A minibinder against a Streptomyces STAS domain protein

We start with a 92-residue minibinder that rests its second and fourth helices against the target, a STAS domain-containing protein from Streptomyces. Nothing here has been made or tested, so every structure and binding effect is a prediction.

The target sequence: MKDDRQSRPTDIPPGMTVLRLRGDLDFEDATSMAEAVRGALGENPSVLAVDVSSVTFADSSMLRVLVETQQHMEDRAGVMVLVGPITPPMRRLLEITATDQLFTIAEDMSQATTVRWPRGAPEDQHRER

The starting binder: EIIELIEKLRKALKKVFGIDEFEVKTLTNIAEYILNEYKDEEEFSEKEEKALKKIIKALERAIEAKDPSEKEEAEEEFQKNLNELLYLLSKQ

This is the structural model for those sequences.
């Protein structure tokens, strides 16, 4: 009733937090991005959906934050999902850095909210560090 | 030639100590990407080549650094040019 909002294409399921990023994510944005990630993790989500559909670049510092965030989610028996559609320059960046094989990627927010994402990869004893 | 630059990069990466592991892995993956996608040197721009040369030079400076201050300066130059190369390759 009071929440009759136009332009809400998809309801966010319980236990999901959505973090929306946009533009070129470079070194100057690292502090604000780290704070946004920290806030999203503070909601204690089982699924952290990072919407990168409006992101056109991320430098090595920003990619490192995403990788570390994924690890934090896995350590807590959750999952981080990058949400597309992935822009062409961002797709190239992920391919160049071979991180496209590292991240769980949803094609869009609809897929992100309807698919039951696997919680972390099966642990392998050789990967213990 | 691009192949020669990649070999020089790989040699420097084997010798460097103290560089963040994520950045070393990123650069190793960049090198493989370049070899697979840029088989024709005409596609590798002058700006990309310059950034790669600066990365190699920064790694060599870090290897040869005499004290922590000089090493830190080399590592900062490495980071700057790594991100420049990433930007150029991704925005192509």

From helix 2, the binder's F22 lies against target S60, L63, R64 and V67, while N29 hydrogen-bonds to the backbone of target T97. From helix 4, Q79 and N83 hydrogen-bond to target S61 and S60, and L86 and L89 add hydrophobic contacts. Changes are always to the binder, and we compare each mutant with the template, the best design so far.

We begin with Y33W, in helix 2, where the tyrosine rests on target I96. This change is predicted to leave the binder about equally potent. Tryptophan touches the same isoleucine, so its larger ring apparently adds little.

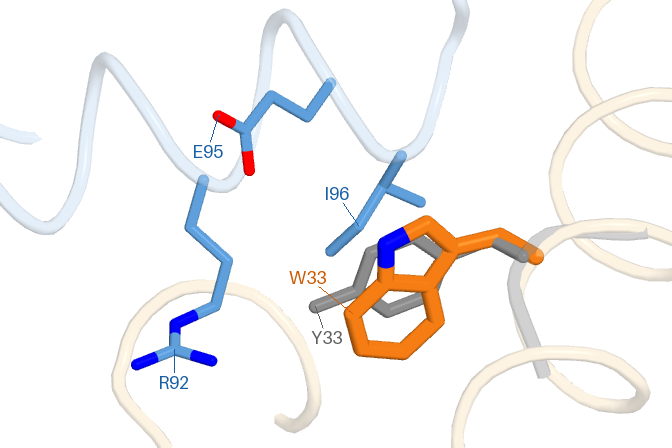
Y33W beside target R92, E95 and I96, with the old side chain gray, the new one orange and target residues blue. Dashes in these pictures mark polar contacts in a single prediction; only those that persist from model to model count as bonds in the text.

Next come D20N, F22N, E23K and I30R. The loop residue D20 forms a salt bridge with target R64, F22 covers the patch around L63, E23 grazes S60 and I30 touches I96. Predicted affinity is far lower than the template's. No reliable pose emerges. Losing an acid and two hydrophobic side chains could all contribute.

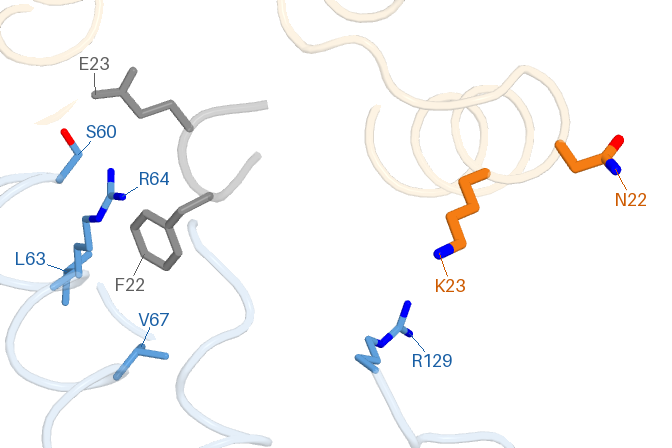
F22N and E23K, overlaid on the template's pose, near target S60, L63, R64 and V67.

Now take T26S, I30L, Y87I and K91H. The original residues meet target T97, I96, F57 and D24 respectively, the lysine through a salt bridge. Under these changes, computed affinity drops sharply. The binder cannot be placed with confidence, and we cannot say which change matters most.

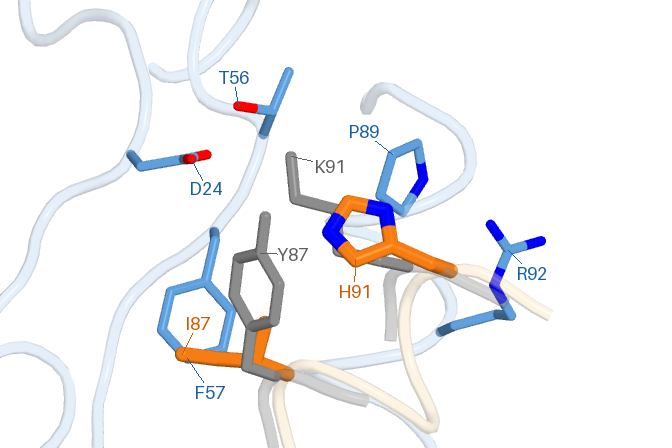
K91H and Y87I, superimposed on the template's pose, near target D24, T56 and F57.

Consider S90V, in helix 4. The serine touches target L93, with a backbone hydrogen bond to R92. Modelled affinity is neither clearly raised nor lowered. Valine keeps both contacts and also reaches target F57 and P89, so the hydroxyl seems dispensable, though the extra packing brings no evident gain.

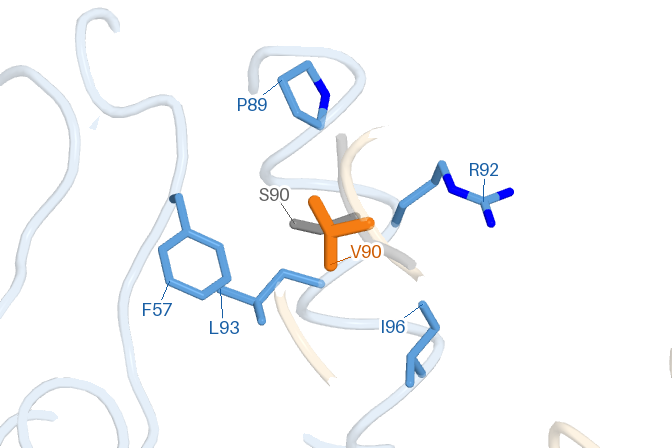
S90V among target F57, P89, R92, L93 and I96.

S90G removes that same side chain from beside target L93. The prediction classes it as strongly affinity-reducing. Glycine only brushes target P89, R92 and I96, and binder I30 loses its contact with I96. Since serine and valine both serve, this position probably needs some side chain, for packing or to steady a helix that glycine would loosen.

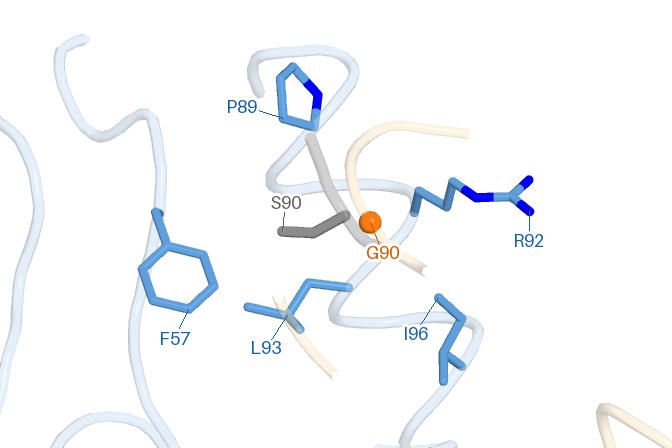
S90G with target F57, P89, R92, L93 and I96.

Another mutant combines D20Y, I30Y, N83Y and Y87N. The old residues contact target R64, I96, D59 with S60, and F57, in that order. Its predicted binding is judged much worse. There is no trustworthy pose to inspect, but lost polar bonds and crowding by the new rings are both plausible causes.

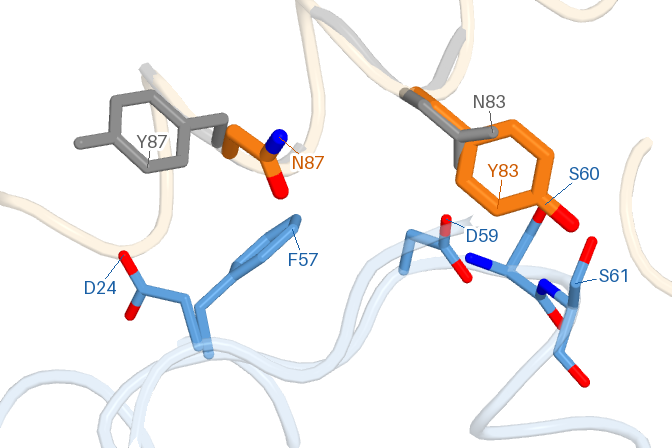
N83Y and Y87N, laid over the template's pose, near target F57, D59 and S60.

L86N alters a helix 4 leucine nestled against target F57, S60 and L93. It is predicted to make the binder far less potent. This change alone leaves the pose uncertain, probably because a polar amide is poorly suited to lying between phenylalanine and leucine.

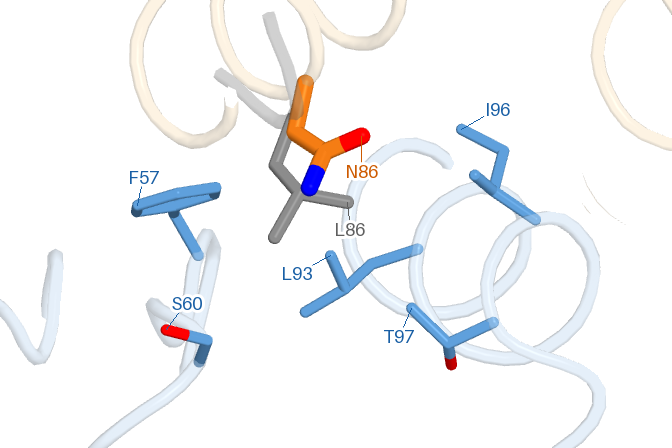
L86N, overlaid on the template's pose, near target F57, S60 and L93.

With T26L, we replace a helix 2 threonine that touches target T97. Predicted affinity is higher than the template's. Leucine keeps that contact and extends to target S60 and L63, apparently filling space that threonine leaves open. This mutant becomes the template.

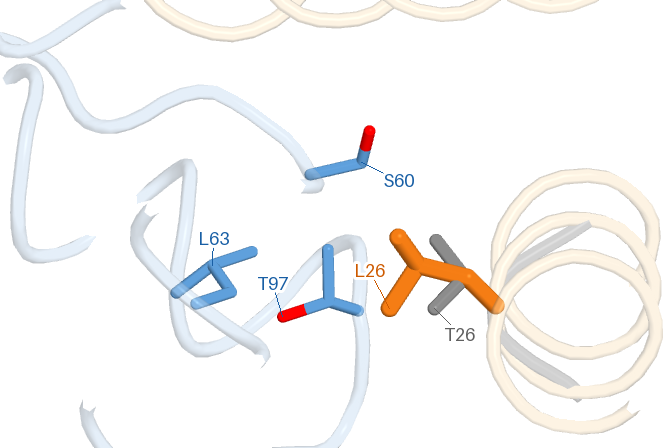
T26L with target S60, L63 and T97.

On it we try K25E, L26F, N83I and L86K. K25 has no lasting target contact, L26 spans target S60, L63 and T97, N83 bonds to S60, and L86 lies on F57 and L93. Under this set, expected affinity falls steeply. No convincing pose is found. A charge at hydrophobic position 86 is a suspect, although nothing isolates it.

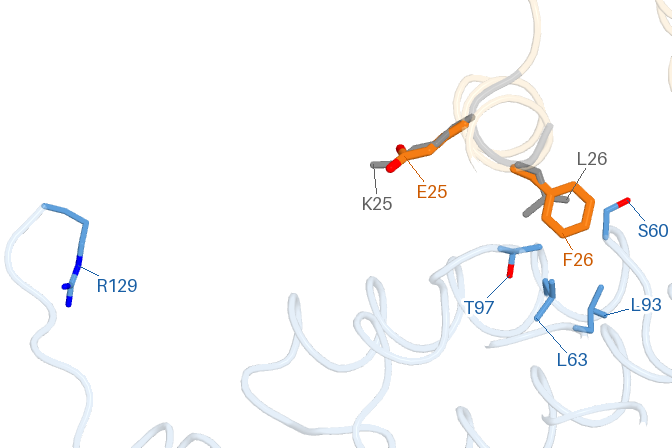
L26F and K25E near target S60, L63 and T97.

Consider E23L, N36D, N83D and K91N together. Here E23 and N83 hydrogen-bond to target S60, N36 has no stable partner, and K91 engages target D24 and T56. Predicted affinity stays about level. D83 preserves the bonds to S60, despite the like charge of target D59 nearby, while L23 and N91 make only glancing contact and D36 no steady contact. Binder Q79, L82 and L86 gain contacts with S60, perhaps offsetting these losses and reduced packing by L26 and I30.

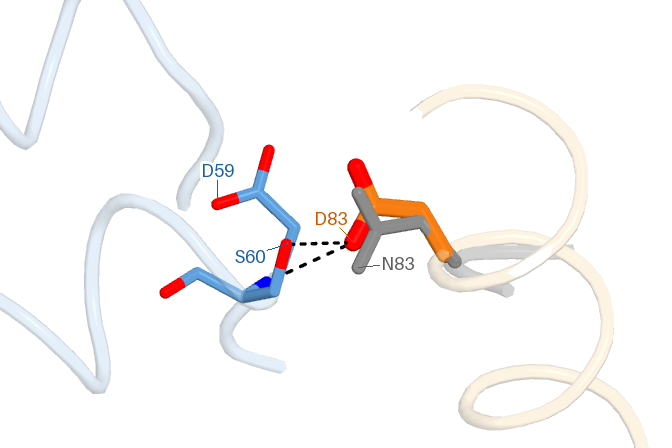
N83D beside target D59 and S60.

Then we have I30T, Y33W, Y38V and Y87R. I30 and Y33 rest on target I96, Y38 sits in a loop without steady target contact, and Y87 lies against F57. The set is classed as affinity-enhancing in the prediction. T30 still touches I96, W33 now also reaches target R92, and V38 remains unengaged. R87 keeps the F57 contact and adds a salt bridge to target D24. That pairing is an appealing explanation, since Y33W alone did little earlier, but the credit belongs to the group. All four changes enter the template.

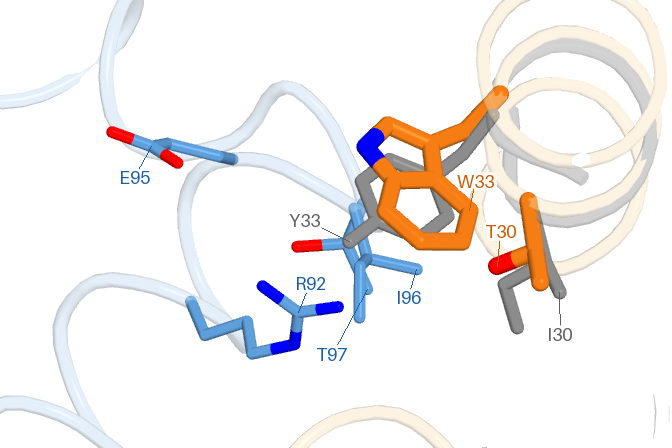
Y33W and I30T near target R92, E95, I96 and T97.

We now test E23L by itself, where the glutamate touches and hydrogen-bonds to target S60. Its computed binding is judged roughly equivalent. Leucine merely skims target S60 and R64, while binder Q79 picks up a hydrogen bond to S60, which may compensate.

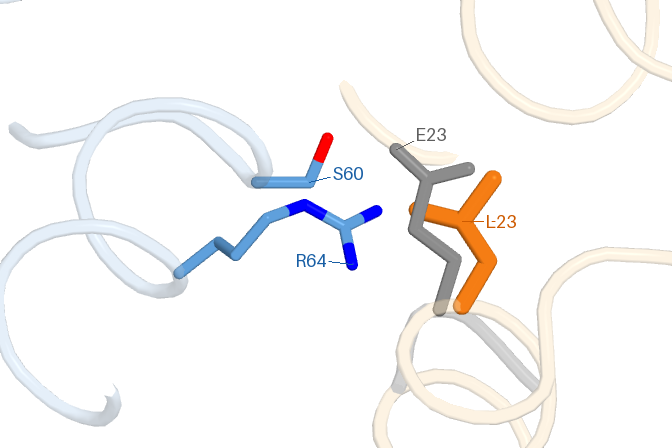
E23L beside target S60 and R64.

D20Y, also by itself, replaces the aspartate paired with target R64. It is expected to render the binder much less potent. Tyrosine finds no steady contact. Binder E23 takes over the bridge to R64 but leaves S60, and Q79 loses its bond to target S61. An acid at position 20 thus seems to keep the neighboring polar contacts in place.

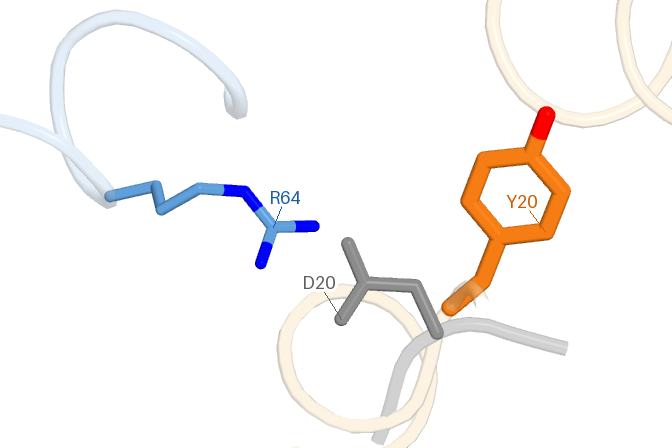
D20Y beside target R64.

Next are E23N, L26Y, T30I and N83S. E23, L26 and N83 all meet target S60, and T30 touches I96. Modelled affinity is far below the template's. The pose is unresolved. Isoleucine at 30 served in earlier templates, so suspicion falls more on the others, such as a bulky ring at 26 or a shorter reach at 83.

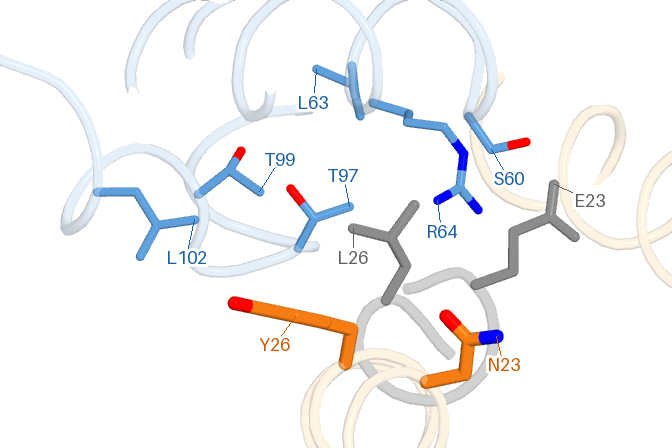
L26Y and E23N, superimposed on the template's pose, near target S60, L63, R64 and T97.

Take E23M, L26V, L86N and R87L. The existing residues contact target S60, the patch around L63, the patch around L93, and D24 with F57, respectively. Under these changes, predicted affinity goes down a long way. No dependable pose appears. L86N had this effect alone on the starting design, so it may be explanation enough.

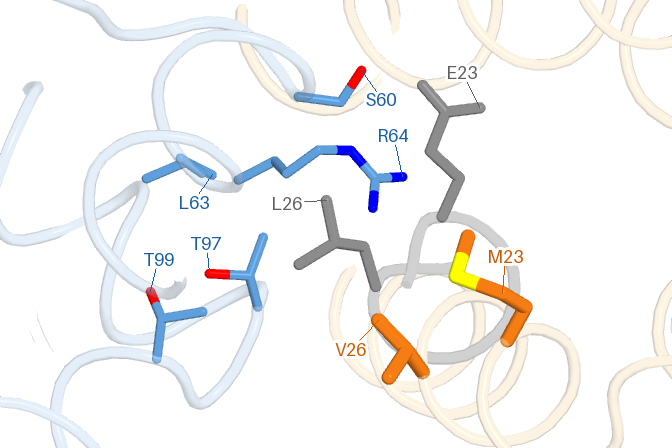
L26V and E23M, laid over the template's pose, near target S60, L63, R64 and T97.

Consider Q92N, at the binder's tip, where the glutamine hydrogen-bonds to target R92. Computed affinity is essentially unchanged. The shorter asparagine only just reaches the arginine, suggesting that this bond contributes little.

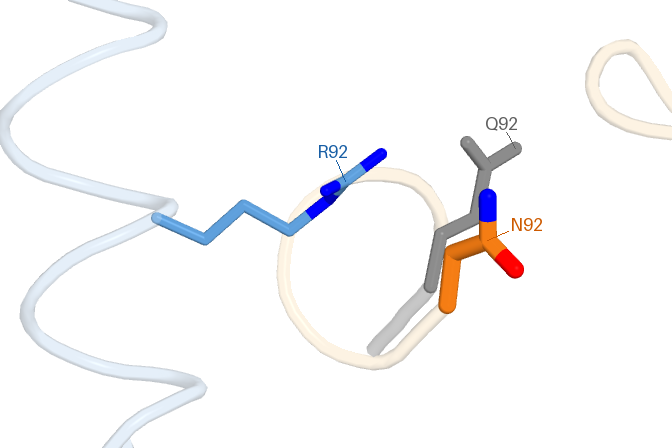
Binder change Q92N beside target R92.

The best design therefore carries T26L, I30T, Y33W, Y38V and Y87R. It is predicted to bind far better than the start, with a confidently modelled interface.

Its sequence: EIIELIEKLRKALKKVFGIDEFEVKLLTNTAEWILNEVKDEEEFSEKEEKALKKIIKALERAIEAKDPSEKEEAEEEFQKNLNELLRLLSKQ

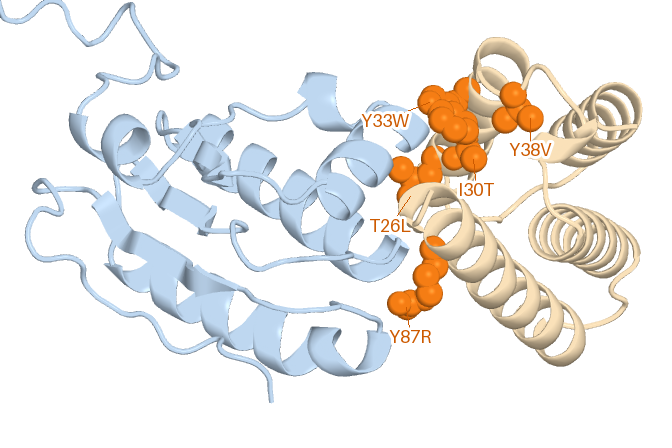
The final complex, with the target pale blue, the binder pale orange and side chains that differ from the start as orange spheres.

So what does this target want? The predictions favor a hydrophobic center, with binder L86 against target F57, L93 and T97, and L26 reaching S60 and L63. Around it they favor an acid at 20 for target R64 and a side chain at 90, either serine or valine. Less certainly, because they were varied only in groups, they favor F22 over target L63 and V67, asparagine or aspartate at 83 for S60, and arginine at 87 for D24. Positions 23, 33 and 92 tolerate the single changes tried. The predictions argue against asparagine at 86, glycine at 90 and tyrosine at 20, and more tentatively against aromatic rings at 26.